# Designing a minibinder against the transcriptional repressor NrdR

The target is NrdR from a Chloroflexota bacterium: MPCPRCGHPETRVLSLQLVQASLRRQRECVNCGYHFATSERIERAGLVVIKRDGRREEYSREKLVRGVRLACAKRPVSEDQIEAVVDAVEQEIFGLGQAEVPSRRIGEAVVRRLRELDEVAYVRFASVYRQFRDIDSLLDEIAELKEWKRRVQETQHQLPLALGDDGLVVEPKL

The starting binder is: MSRMERLLEEYREFERRSRSREEVARMVPKFFFEFMRIFHEYLDEDDIELLEQALRLASRDYRRYGLDKRAEVLEFLI

Predicted structure:
Amino acid sequence: MPCPRCGHPETRVLSLQLVQASLRRQRECVNCGYHFATSERIERAGLVVIKRDGRREEYSREKLVRGVRLACAKRPVSEDQIEAVVDAVEQEIFGLGQAEVPSRRIGEAVVRRLRELDEVAYVRFASVYRQFRDIDSLLDEIAELKEWKRRVQETQHQLPLALGDDGLVVEPKL
Amino acid sequence: MSRMERLLEEYREFERRSRSREEVARMVPKFFFEFMRIFHEYLDEDDIELLEQALRLASRDYRRYGLDKRAEVLEFLI
């Protein structure tokens, strides 16, 4: 690994840490002593995305990360959370074992994960992939999300006696 | 000129016309969903600001014509 400061080809690994499906290494140049970090991730190549108009495009993790980040613009969502969504989507789409995947399939995988992460980002994405016919249908989706969030919050605040909708004692949901 | 910029210009031209409440209620969703489609297709960071401009204009149109619940949807997305 060439040193970014002096270009010497050899570095020493000082530590190694698993961070979200990548290996982060702290390194020291053996020539100039400069400290830096590198990250190492399995590359996934050769997957083709079939766009809605029939165009074919090579899958790009960077493009997917940018799309999720854009959906989360000005939302309280960290870069780590964005990366986790993309990692989960990649695991799902590469787990299919197919050389080609419709872009709709990728979008739906993102939407399912955004629903748990941030409601605004979810609705931004869902507006394309759920084929809502009008703004009123989107109103209904937002109302359903707000009701779901209200029930989750009430369940969390009912300790120590958490009861399910059927009146049975249940553990609070995570 | 990007497709998002062209669509925003089309909205601004629609906004300048004499319009009824019914026409606004019918046409604004067509613009909204096309904005969202272009945004998801091209994933251009410059489109974030254009999308926000479009949603603010459309929200103001909805409020101008008494479609306040729809305006709230668009404001929720900003």

All structures here are computer models, and every effect on binding is predicted from them rather than measured.

Design 1. L43D is expected to help. In a binder loop, L43 lies against the target's K63 and G67, and its backbone hydrogen-bonds to R66. Aspartate keeps only a contact with R66, while the binder's I48 shifts from target L70 to K74. This positively charged spot may have little use for a hydrophobic side chain. D43 is carried forward.

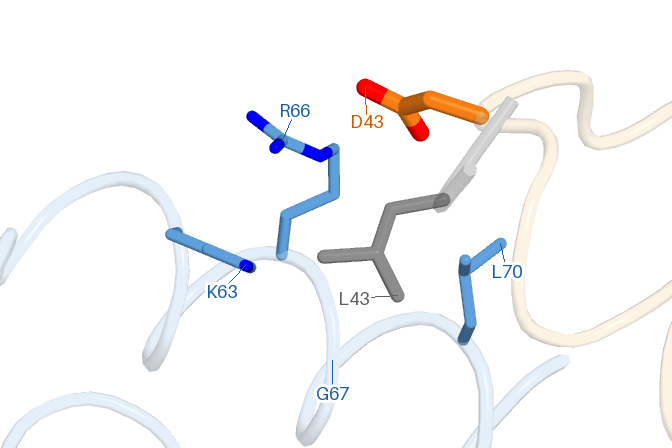
L43D beside target K63, R66, G67 and L70, with the old side chain gray, the new one orange and target residues blue. Dashes in these pictures mark polar contacts in a single prediction; the description keeps to bonds found in a majority of the models.

Design 2. F33I is expected to hurt. From the binder's second helix, F33 covers the target's F132, R133, D134, I135 and L138, whereas isoleucine only grazes F132 and R133. The patch seems to need the reach and flat face of a ring, so F33 stays.

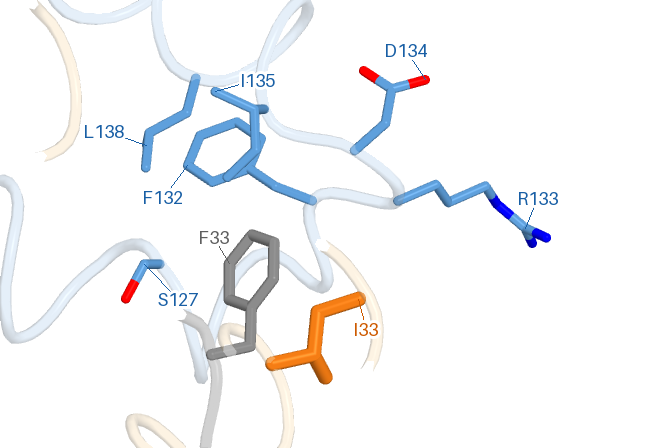
F33I with target F132, R133, D134, I135 and L138.

Design 3. Together, F33V and M36W are expected to hurt greatly. The binder cannot be placed reliably, so the new contacts are unknown. Valine is smaller still than isoleucine, and tryptophan may be too bulky where M36 meets target R124, but either could be responsible. Both are dropped.

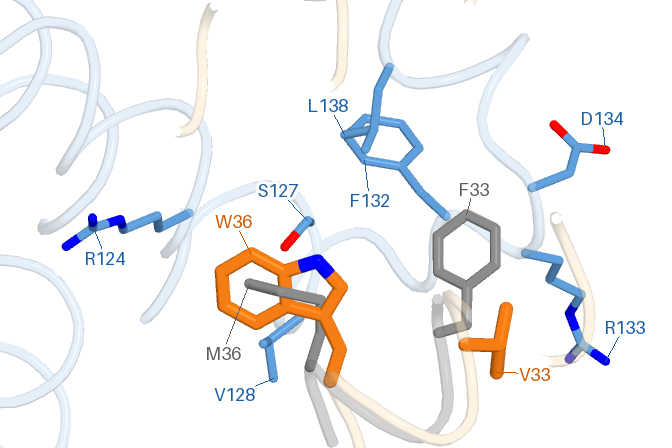
F33V and M36W near target R124, V128, F132 and L138.

Design 4. R37Y is expected to make little difference. R37, on the second helix, only brushes the target's V128, while tyrosine rests on target R52. The binder's E41 gains bonds to target K51 and Y129, but its F33 and I48 lose touch with target R133 and K74. Gains and losses may cancel, and R37 is retained.

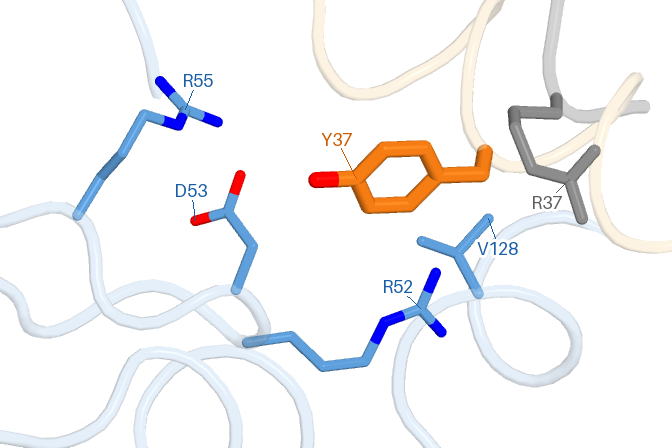
R37Y among target R52, D53, R55 and V128.

Design 5. Combining R37T, Y62M and I78E is expected to hurt badly. The binder adopts a different pose. Positions 37 and 78 lose their faint contacts with target V128 and R124, and position 62 still skims target I135. Such small losses do not explain the result, and the best design so far is unchanged.

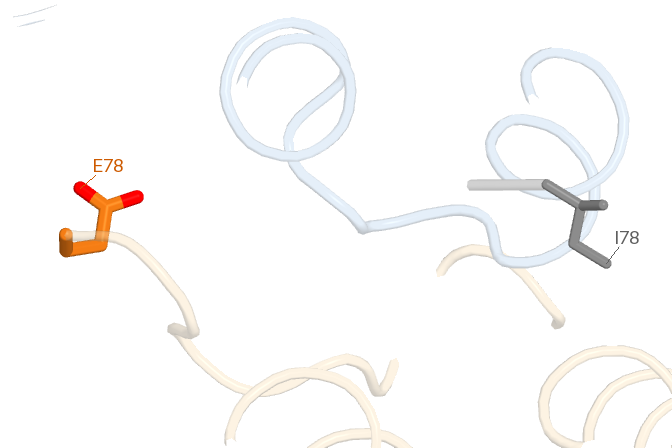
I78E with the old binder laid onto the new pose, where no target residue is close enough to be drawn.

Design 6. The substitution K69L is expected to hurt. Lysine and leucine both lean on the target's L139 from the binder's fourth helix, so the contacts offer no explanation. Lysine's charged tip may suit a partly exposed position, and it stays.

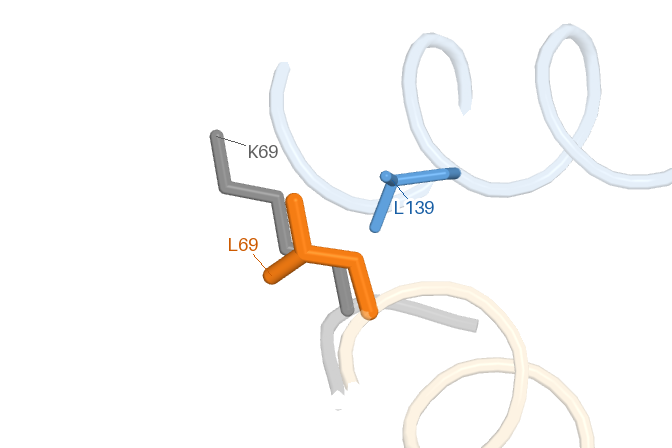
K69L next to target L139.

Design 7. R37E with F76M is expected to hurt a great deal. Glutamate makes no lasting target contact. F76, on the fourth helix, fits among the target's E119, V120, V123 and I142, and methionine misses V120. The binder's F33, K69 and V73 also lose contacts. A flexible chain may fill this site less well than a ring, though the added negative charge could also matter. Neither is kept.

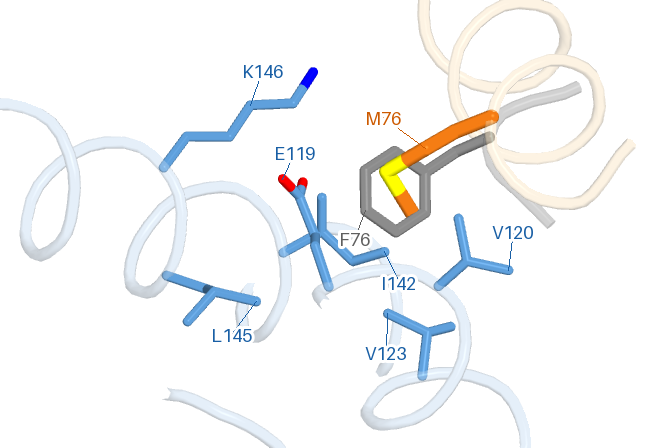
F76M among target E119, V120, V123 and I142.

Design 8. The pair P29N and F76V is expected to hurt. P29 rests on the target's I135, while asparagine hydrogen-bonds to that residue's backbone and touches D134. Valine at 76 gives up nearly all of the ring's packing, only just reaching target V120, and the binder's F33 slips from target R133 and L138. Lost packing plausibly outweighs the new bond, so both are set aside.

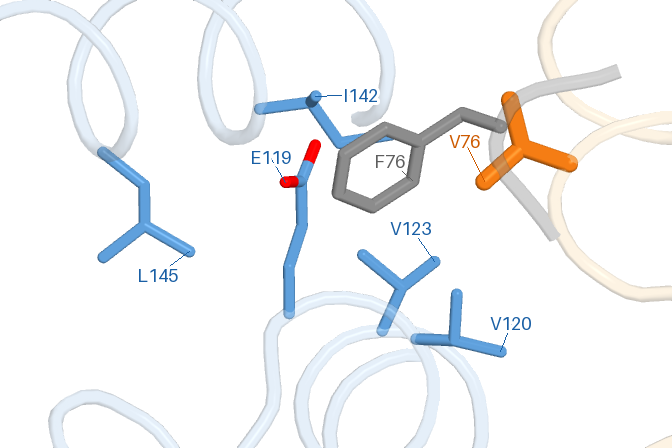
F76V with target E119, V120, V123 and I142.

Design 9. H40F and R70Q together are expected to help greatly. On the second helix, H40 touches the target's F125 and V128, and phenylalanine extends this to L70, A71 and R124. On the fourth helix, Q70 still packs on target I135 but replaces arginine's salt bridge to D136 with a hydrogen bond. Better filling of a largely hydrophobic pocket is the likelier cause, although neither substitution is tested alone. This becomes the best design so far.

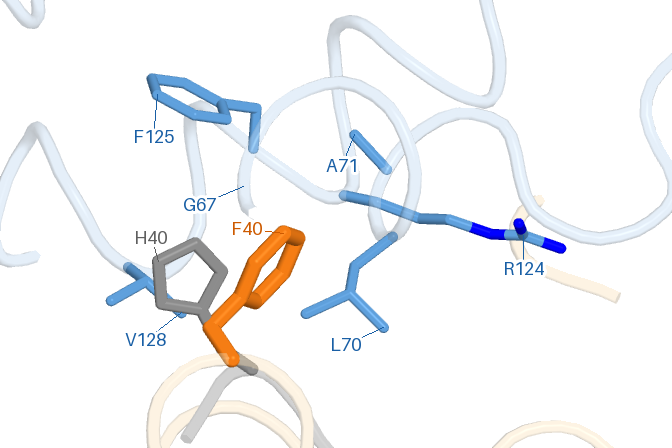
H40F among target L70, A71, R124, F125 and V128.

Design 10. I48D is expected to hurt. From the third helix, I48 packs against the target's A73 and K74, which aspartate hardly reaches. A new backbone hydrogen bond from binder I78 to target R124 does not compensate. Even beside a lysine, nonpolar packing appears more useful here than a negative charge, and I48 remains.

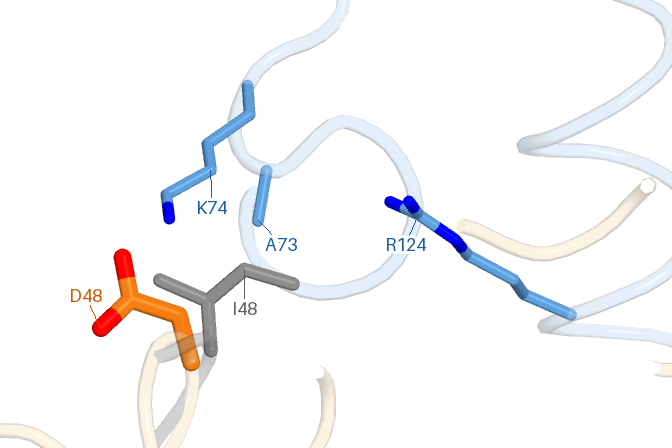
I48D near target A73, K74 and R124.

Design 11. Making M36F, R37I and L74M at once is expected to hurt severely. F36 keeps the contact with target R124 and adds V128, I37 stays at the fringe of V128, and M74 settles more closely on target I135. These contacts do not account for the loss. As in design 3, a ring at 36 may crowd the interface, but that is unproven. All are discarded.

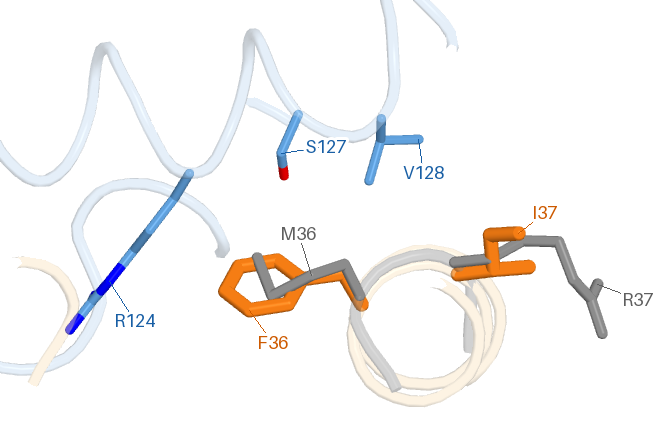
M36F and R37I beside target R124, S127 and V128.

Design 12. The combination of F39Y, D43G and D46E is expected to help. Y39 keeps the ring's packing on target L70 and adds a hydrogen bond to its backbone. G43 gives up a salt bridge that D43 makes with target R66 in the best design so far, but the binder's backbone now hydrogen-bonds to R66 at positions 40, 41 and 43. Glycine's flexibility may allow this fit. Position 46 has no stable target contact either way. The contributions cannot be separated, and all are carried forward.

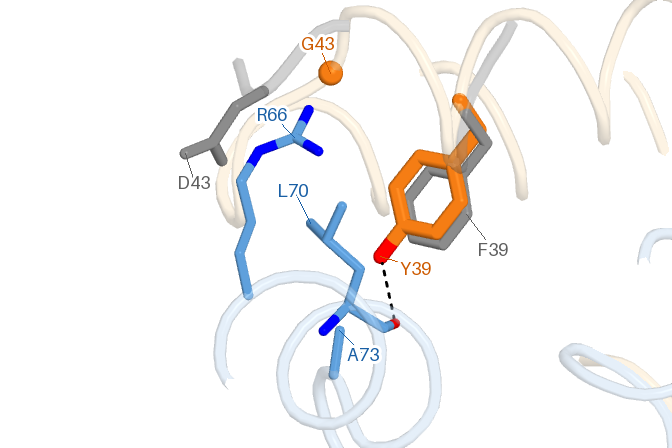
F39Y and D43G with target R66, L70 and A73.

Design 13. Little change is expected from E45I with E49K, both on the third helix. Isoleucine extends the contact with target R69 to L70 and A73, while lysine forfeits E49's salt bridge to target K74. Extra packing may offset the lost attraction. Both glutamates stay.

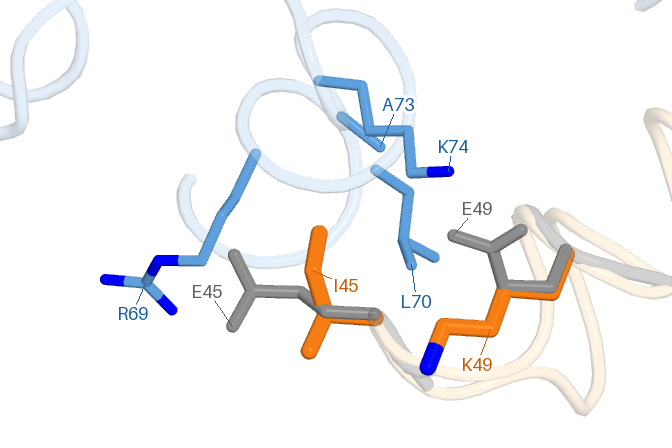
E45I and E49K facing target R69, L70, A73 and K74.

Design 14. R37I, E52Y and V73W are jointly expected to hurt. I37 remains peripheral, and Y52 trades a salt bridge with target K74 for a hydrogen bond to target R124. W73 meets the same target residues as valine: I135, L138, L139 and I142. Meanwhile, the binder's F32 and Y62 lose target I135, and Q70 loses its bond to target D136. Tryptophan may be pushing its neighbors away, though the missing salt bridge could contribute. None is adopted.

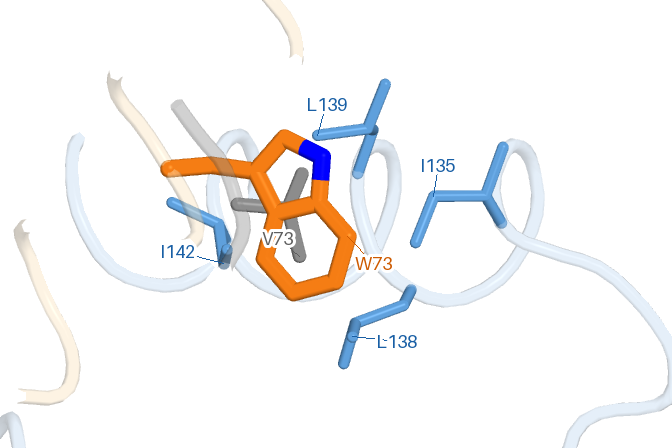
V73W against target I135, L138, L139 and I142.

Design 15. Y42W is expected to be roughly neutral. At the end of the second helix, either ring only skims the target's R66, so the larger one apparently finds nothing more to cover. Y42 is retained.

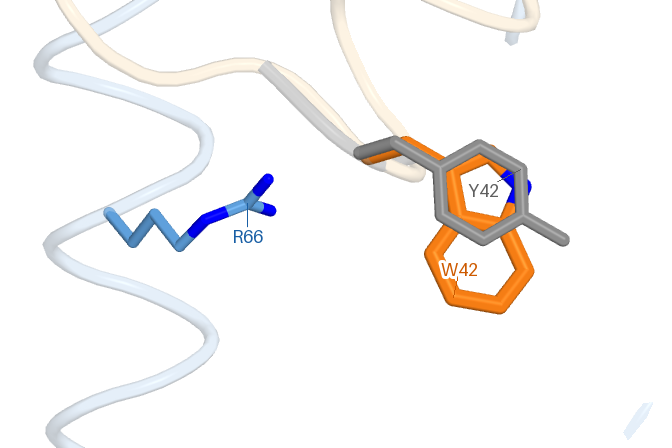
Y42W near target R66.

Design 16. E41V with E45Y is expected to leave binding about the same. Position 41 bonds to target R66 through its backbone, which valine does equally well. Y45 keeps the contact with target R69, adds A73 and hydrogen-bonds to the backbone of K74, with no net gain. The best design so far stands.

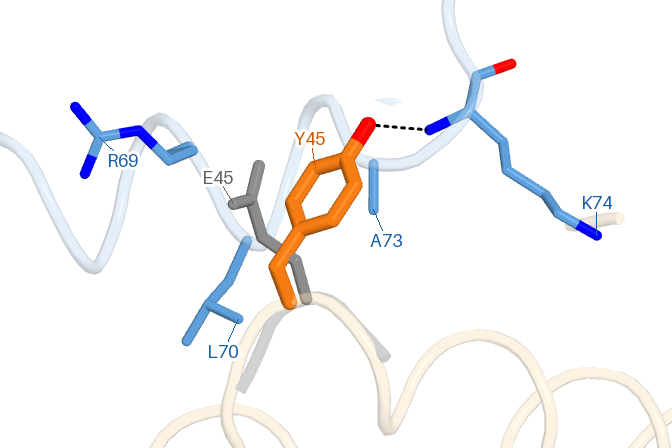
E45Y alongside target R69, L70, A73 and K74.

Design 17. Pairing Y39H with L74V is expected to hurt. Histidine preserves the packing and hydrogen bond at target L70, but the binder's E41 loses its backbone bond to target R66. V74 no longer reaches target I135, which leucine just touches. The smaller side chains may fit less snugly, though which matters more is unclear. Both are dropped.

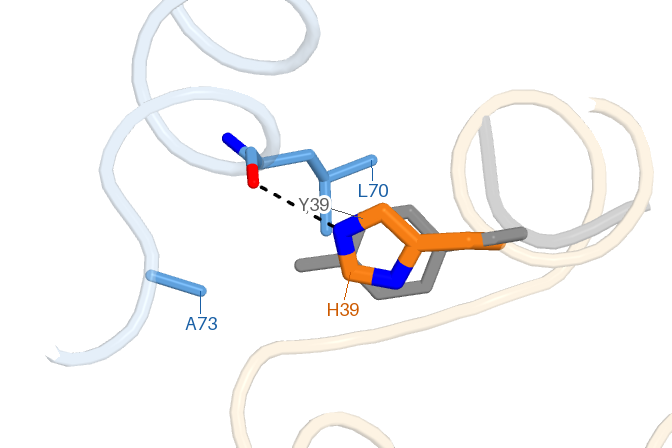
Y39H beside target L70 and A73.

The best design overall is design 12, which carries F39Y, H40F, L43G, D46E and R70Q. Its interface is modelled with confidence, and it is predicted to bind far better than the starting binder.

Its sequence is: MSRMERLLEEYREFERRSRSREEVARMVPKFFFEFMRIYFEYGDEEDIELLEQALRLASRDYRRYGLDKQAEVLEFLI

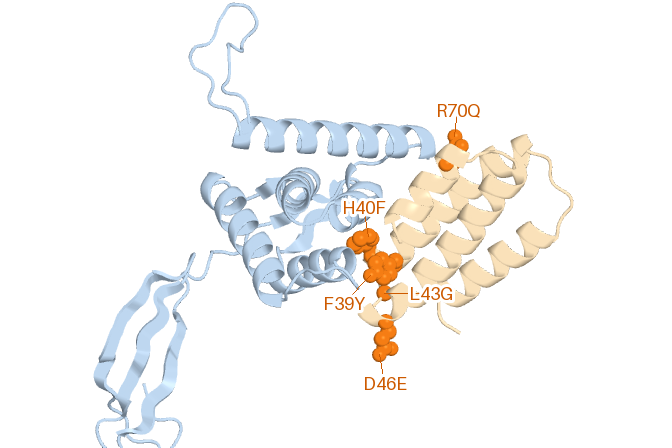
The final complex, with the target pale blue, the binder pale orange and side chains that differ from the start shown as orange spheres.

The predictions favor a binder that covers NrdR's hydrophobic surfaces with well-fitted side chains. Phenylalanine suits binder position 33, over target F132 to I135. It also appears to suit position 40, between target L70 and V128, and position 76, near target V120 and I142, although those positions are only varied alongside others. Binder F32, M36, V73 and L77 complete this core, and I48 supplies nonpolar packing on target A73 and K74.

Around the core, the favored design has a tyrosine at 39 that bonds to the backbone of target L70, and a glycine at 43 in a stretch whose backbone engages target R66. Its glutamates at 49 and 52 pair with target K74, and its glutamine at 70 bonds to target D136. Lysine is preferred to leucine at 69, while binder positions 41, 42 and 45 seem tolerant.

The predictions argue against shrinking F33 or putting aspartate at 48 and, less certainly, against shrinking F76 or placing bulky rings at 36 or 73. Added contacts alone do not ensure a predicted gain, especially when neighboring residues lose theirs.